# Nanobody changes against a Methanobacterium PRC-barrel protein

The target was a PRC-barrel domain-containing protein from Methanobacterium.

Target sequence: MKVSDFIGMKVIDSEAREVGKVEDLAVTIKECLVEQIFIATGSTLSKKYFAVKEEDIAAIGDYVQLKFNGEALENKIKVDKLDDLAPKESRFKNLEGKVVLAKEGVEIGKIQDMAIDPEGCLIHNVIISMGGTFNRKQFLISSDDIAEIGDYMILKLSKEQIEQMAVD

Starting nanobody (VHH), numbered sequentially along the chain: QLQLQESGPGLVKPSETLSLTCTVSGGSISGYSILWSWIRQPPGKGLEWIGHIYYLERTNYNPSLKNRVTISVDTSKNQFSLKLSSVTAADTAVYYCAREDVLESGSYSRGQGTLVTVSS

No binding experiments stand behind what follows; all structures and outcomes were computed predictions.

## Asn60 to Leu

Changing Asn60 to Leu in CDR2 was predicted to be neutral for binding, so the starting design remained the template, the best design so far. Asn60 had hydrogen-bonded to the backbone of target His124, whereas leucine packed against that residue. Binder Lys66 also lost its salt bridge to target Asp144. The new packing may have offset the lost polar contacts.

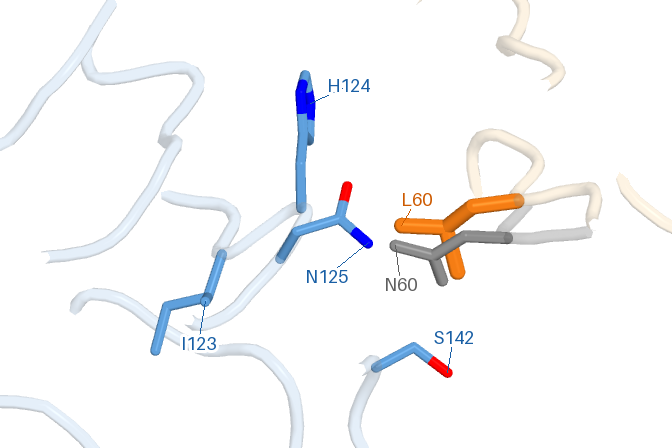
Asn60 to Leu near target His124, Asn125 and Ser142, with the old side chain gray, the new one orange and target residues blue. The close-ups each come from a single predicted structure, whose polar contacts are dashed; the text follows the consensus of the predictions, so the two can differ.

## Tyr32 to Leu, Asn60 to Asp, Val102 to Leu

The mutant combining Tyr32 to Leu, Asn60 to Asp and Val102 to Leu was predicted to perform worse than the template. In CDR1, Leu32 still rested on target Val167, while binder Asp60 traded the bond to target His124 for bonds to Asn125 and Ser142. In CDR3, Leu102 kept target Ala115 and Ile127, left Leu140 and bonded through its backbone to Lys2. Binder Lys66 lost its salt bridge and binder Leu103 left target Ile127. These losses may have outweighed the gains, but no single change could be blamed.

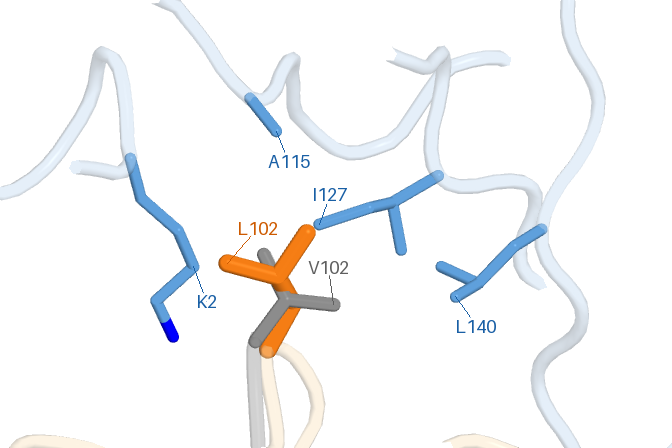
Val102 to Leu among target Lys2, Ala115, Ile127 and Leu140.

## Tyr55 to Phe, Val102 to Leu, Leu103 to Met

If tested, a mutant with Tyr55 to Phe, Val102 to Leu and Leu103 to Met was expected to come out far behind the template. It could not be placed reliably on the target. In the template, CDR2 Tyr55 bonded to the backbone of target Leu140 and lay against Met165, while the CDR3 pair covered target Ala115, Ile127, Gln138 and Leu140. Removing the tyrosine hydroxyl or reshaping that pair could have upset the fit.

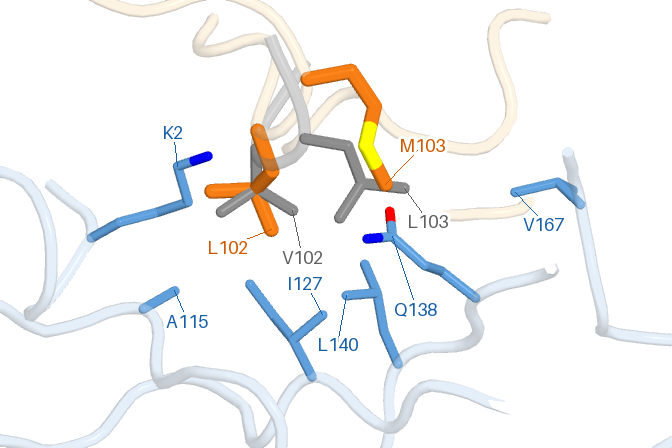
Val102 to Leu and Leu103 to Met beside target Ala115, Ile127, Gln138 and Leu140.

## Tyr55 to His

Our model suggested that Tyr55 to His greatly hindered recognition of the target. No dependable complex emerged. Histidine is aromatic but shorter and more polar, and probably could not both reach the backbone of target Leu140 and cover Met165 as tyrosine had.

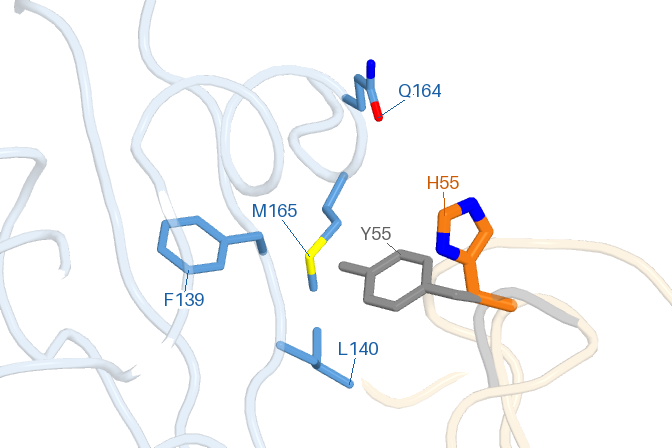
Tyr55 to His near target Phe139, Leu140, Gln164 and Met165.

## Tyr32 to Met, Tyr54 to Gln, Leu103 to Tyr

Together, Tyr32 to Met, Tyr54 to Gln and Leu103 to Tyr were computed to be strongly destabilizing for binding. The mutant's position on the target was uncertain. In the template, CDR2 Tyr54 lay against target Leu140 and hydrogen-bonded to Asn125 and the Ser142 backbone. Losing this ring was one plausible cause, though the other changes could have contributed.

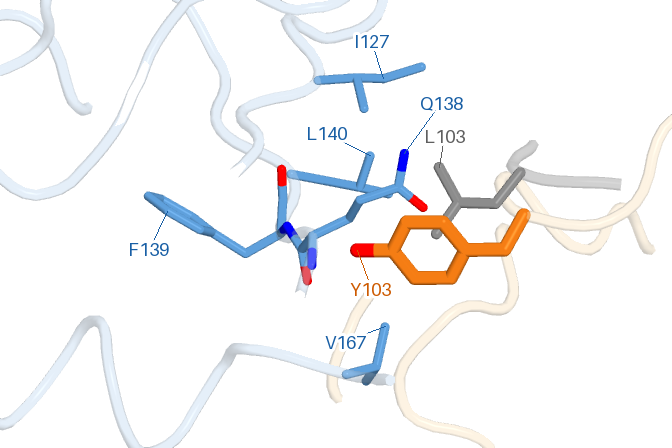
Leu103 to Tyr, overlaid on the template's pose, near target Ile127, Gln138 and Val167.

## Tyr54 to Asp, Val102 to Met, Leu103 to Trp

Against the target, the mutant carrying Tyr54 to Asp, Val102 to Met and Leu103 to Trp performed far worse than the template in prediction. No trustworthy binding mode was found. An acid in place of the ring on target Leu140 may have been unsuitable, as may bulkier CDR3 side chains over target Ile127.

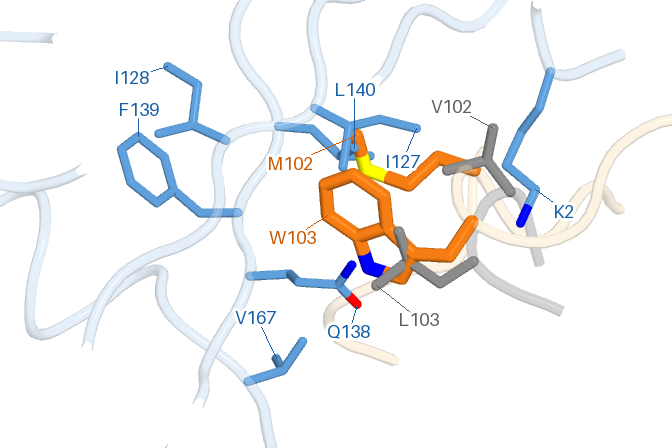
Leu103 to Trp and Val102 to Met, overlaid on the template's pose, near target Ile127, Gln138 and Leu140.

## Tyr55 to Asn

Tyr55 to Asn was expected to fall behind the template if tested. Asparagine lost the bond to target Leu140 and only grazed Met165, and neighboring binder Tyr54 lost its bond to target Asn125. As with histidine, a shorter polar side chain seemed unable to replace tyrosine's reach and packing surface.

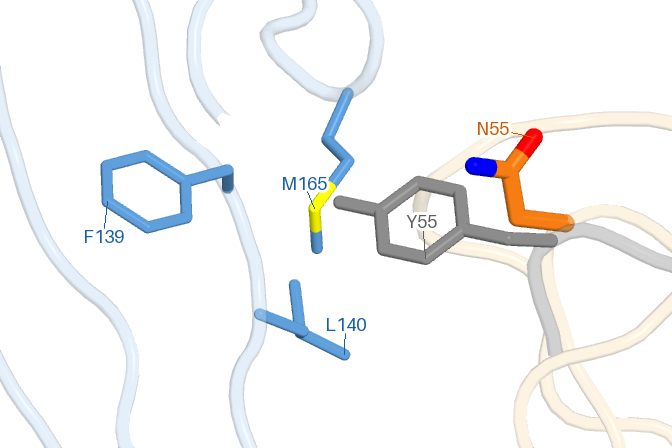
Tyr55 to Asn beside target Phe139, Leu140 and Met165.

## Tyr32 to Lys

The model indicated that Tyr32 to Lys enhanced recognition of the target. Lysine preserved the packing on target Val167 and added a hydrogen bond to the Gln164 backbone, and binder Leu103 now also met target Val167. Lysine probably suited this spot because its hydrocarbon stem can pack while its amine reaches a carbonyl. This mutant became the template.

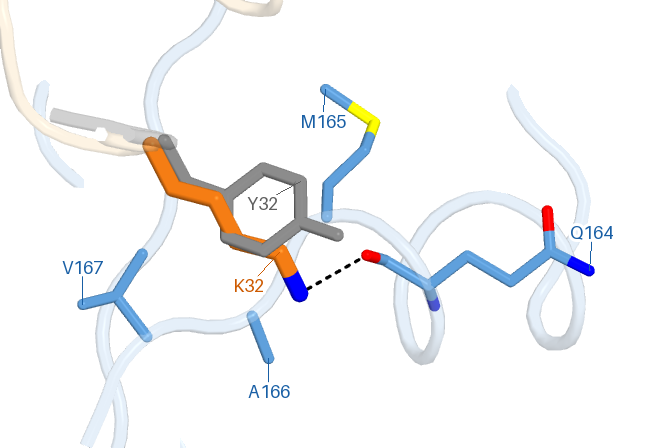
Tyr32 to Lys alongside target Gln164, Met165, Ala166 and Val167.

## Lys32 to Gly, Ser33 to Arg, Leu103 to Tyr

For Lys32 to Gly, Ser33 to Arg and Leu103 to Tyr, the predicted verdict was a large destabilization of binding. Glycine gave up lysine's hold on target Gln164 and Val167. Binder Ser33 had brushed target Leu140 and Val167, and arginine merely brushed Asp168. Binder Tyr103 kept target Gln138, gained Ile127 and bonded to the Phe139 backbone, but left Val167. Releasing the target's C-terminal end at both positions may have been the main cost.

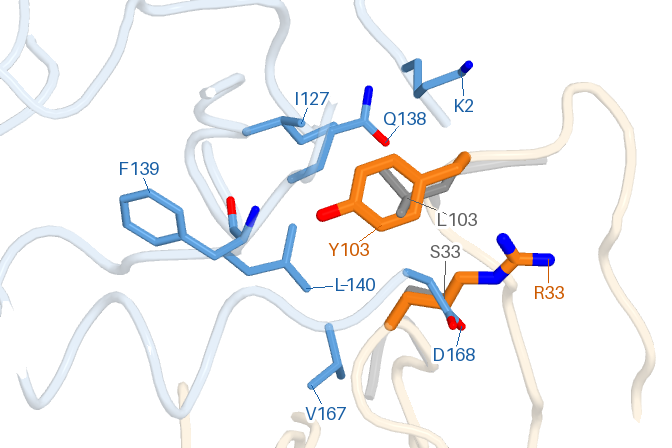
Leu103 to Tyr and Ser33 to Arg near target Ile127, Gln138, Phe139, Val167 and Asp168.

## Lys32 to Tyr, Tyr54 to Trp, Glu57 to Asp

The mutant with Lys32 to Tyr, Tyr54 to Trp and Glu57 to Asp was modelled as performing worse than the template. The reversion removed the bond to target Gln164, and binder Leu103 slipped off target Val167. Binder Trp54 packed against target Asn125, Leu140 and Ile141 without tyrosine's hydrogen bonds. Neither acid at binder position 57 made lasting contact. Since the reversion undid an earlier gain, tryptophan's own effect remained unclear.

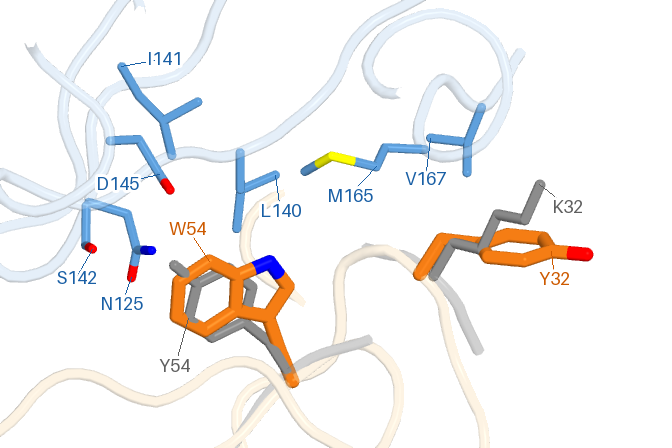
Tyr54 to Trp and Lys32 to Tyr near target Asn125, Leu140, Ile141 and Val167.

## Leu35 to Pro, Tyr55 to Arg, Leu103 to Met

In a test, Leu35 to Pro with Tyr55 to Arg and Leu103 to Met was expected to trail the template by a wide margin. The complex was too uncertain to show new contacts. Binder Leu35 had only lightly touched target Ala115, Asn125 and Leu140, but proline could have distorted the backbone there. The mutant also lacked Tyr55, whose replacement alone had already proved costly.

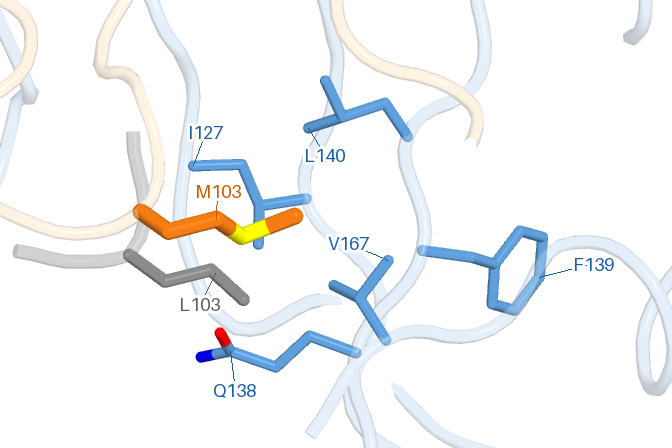
Leu103 to Met beside target Ile127, Gln138, Leu140 and Val167.

## Arg58 to Val

Our model suggested that Arg58 to Val in CDR2 hindered recognition. Arginine had formed a salt bridge with target Asp145 and leaned on Met165, whereas valine made no persistent contact. Both length and positive charge probably mattered here.

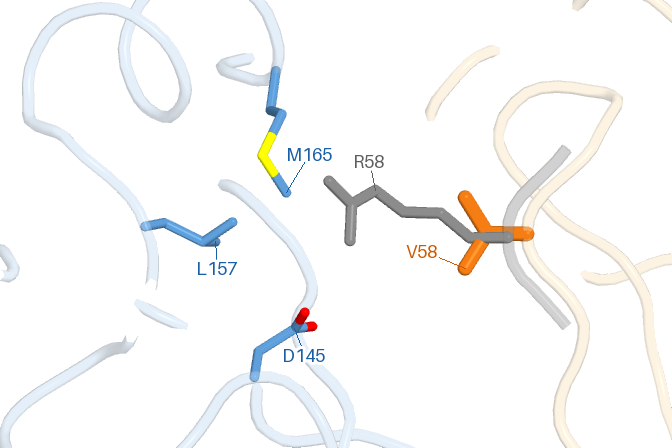
Arg58 to Val near target Asp145, Leu157 and Met165.

## His52 to Tyr

His52 to Tyr in CDR2 was predicted to destabilize binding. Like histidine, tyrosine packed against target His124 and bonded to Asn125. It added a bond to the His124 backbone, and binder Ser33 gained packing on target Leu140. The contacts did not explain the decline, though the larger ring may have crowded the site.

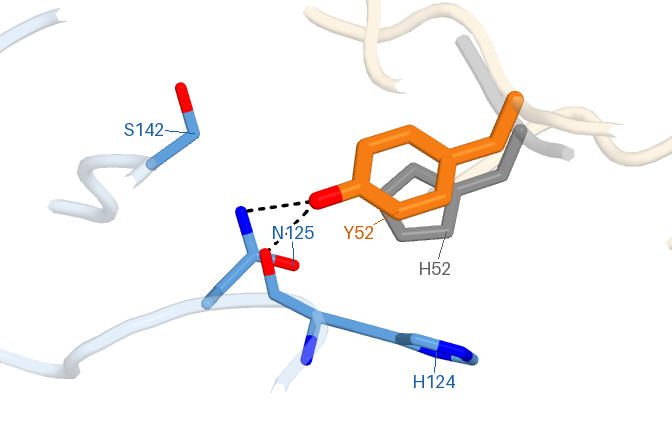
His52 to Tyr beside target His124, Asn125 and Ser142.

## Asn60 to Ser

Against the target, the Asn60 to Ser mutant was computed to perform better than the template. Serine made the same hydrogen bond to the backbone of target His124, so the contacts offered no clear reason. Perhaps the smaller side chain made that bond with less strain. Ser60 joined Lys32 in the template.

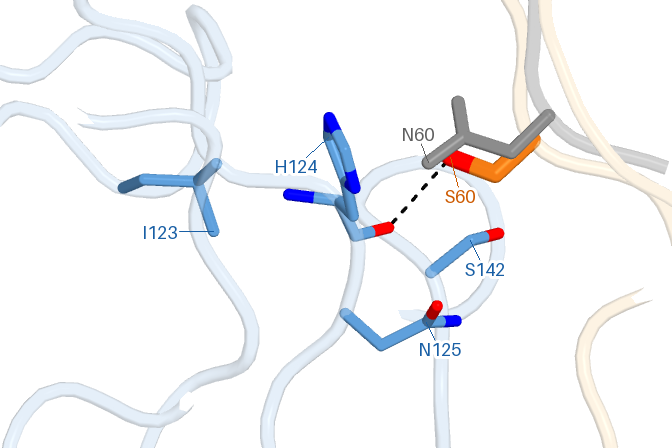
Asn60 to Ser near target Ile123, His124, Asn125 and Ser142.

## Ser30 to Asn, His52 to Asn, Ser105 to Lys

If tested, the combination of Ser30 to Asn, His52 to Asn and Ser105 to Lys was expected to come out ahead of the template. Binder position 30 had no stable contact before or after. Binder Asn52 kept the bond to target Asn125 and replaced packing on His124 with a hydrogen bond. CDR3 Ser105 had by now lost its initial bond to target Asp5, and lysine packed against that residue, possibly helped by their opposite charges.

Elsewhere, binder Leu35 settled onto target Asn125 and Leu140, and framework Leu47 onto target Pro118. Binder Lys32 let go of target Gln164 and Met165, and binder Tyr54 lost a bond to the backbone of target Leu140. The credit could not be divided, and all three changes entered the template.

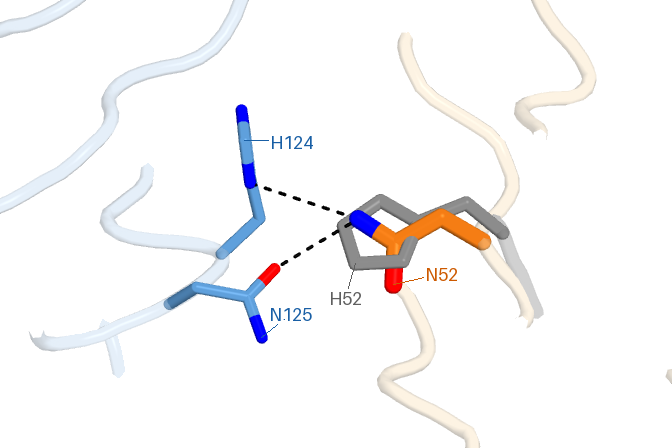
His52 to Asn beside target His124 and Asn125.

## Asn52 to Asp

The model indicated that Asn52 to Asp severely hindered recognition. Aspartate only skimmed target His124 and Asn125, losing the hydrogen bonds. Binder Leu47 left target Pro118 and Glu119, and binder Leu56 left target Gln164, although framework Trp49 gained target Leu122. Because the two side chains are nearly the same size, the likely cause was the lost hydrogen-bond donor or the added negative charge.

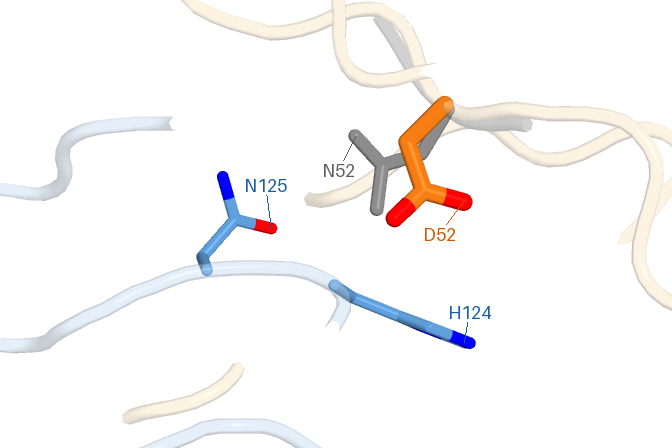
Asn52 to Asp beside target His124 and Asn125.

## Glu100 to Ser

Glu100 to Ser in CDR3 was predicted to be strongly destabilizing for binding. Glutamate had hydrogen-bonded to the backbone of target Met1, which serine was apparently too short to reach. Binder Leu35 also lost target Asn125, and binder Leu47 lost target Pro118 and Glu119, suggesting that the glutamate helped seat the wider interface.

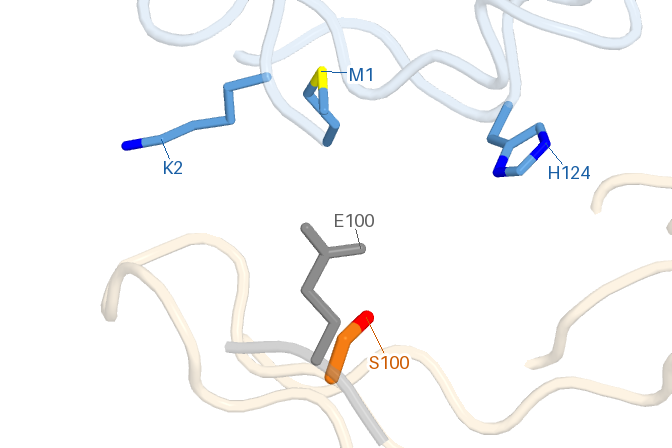
Glu100 to Ser near target Met1, Lys2 and His124.

## Leu56 to Phe, Arg58 to Ser, Glu100 to Ser

The mutant bearing Leu56 to Phe, Arg58 to Ser and Glu100 to Ser was modelled as performing far worse than the template. It had no reliable placement. The original residues had engaged target Gln164, Asp145, Met165 and Met1. Glu100 to Ser alone had caused a large drop, and removing Arg58 had also hurt, so little could be inferred about Phe56.

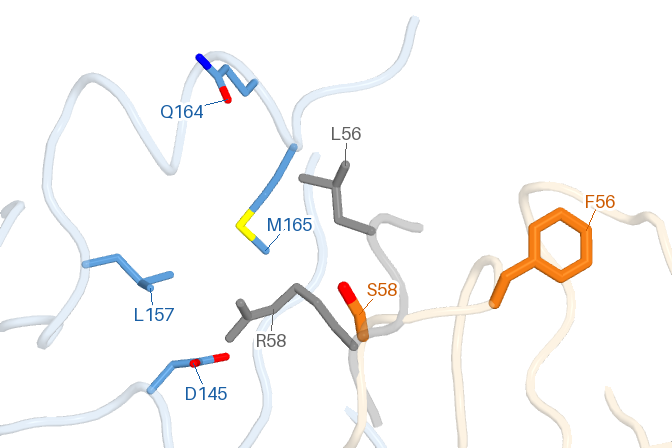
Arg58 to Ser and Leu56 to Phe near target Asp145, Leu157, Gln164 and Met165.

## The final design and what the target wants

The best design carried Ser30 to Asn, Tyr32 to Lys, His52 to Asn, Asn60 to Ser and Ser105 to Lys. It was predicted to be far better than the start, with a confidently modelled interface.

Final sequence: QLQLQESGPGLVKPSETLSLTCTVSGGSINGKSILWSWIRQPPGKGLEWIGNIYYLERTSYNPSLKNRVTISVDTSKNQFSLKLSSVTAADTAVYYCAREDVLEKGSYSRGQGTLVTVSS

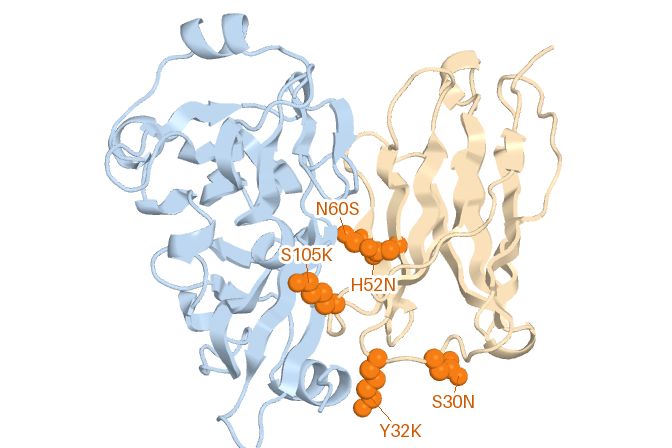
The whole final complex, with the target pale blue, the binder pale orange and side chains that differ from the start as orange spheres.

The predictions favored compact, uncharged hydrogen-bonding side chains facing target His124 and Asn125: serine at binder position 60 and asparagine at 52, although the latter's gain came with other changes. Around target Ile127, Leu140, Met165 and Val167, they favored aromatic and aliphatic cover from binder Tyr54, Tyr55, Val102 and Leu103. The evidence was firmest for Tyr55, since the others were never changed alone.

They also favored long, charged binder side chains: Lys32 on target Val167, Arg58 paired with target Asp145, Glu100 reaching target Met1 and, less certainly, Lys105 against target Asp5. Framework Leu47, Trp49 and Lys66 extended the modelled interface but were never varied.

The changes to avoid, by these predictions, were an acid or a larger ring at binder position 52, shorter polar replacements for Tyr55, and shortening Arg58 or Glu100.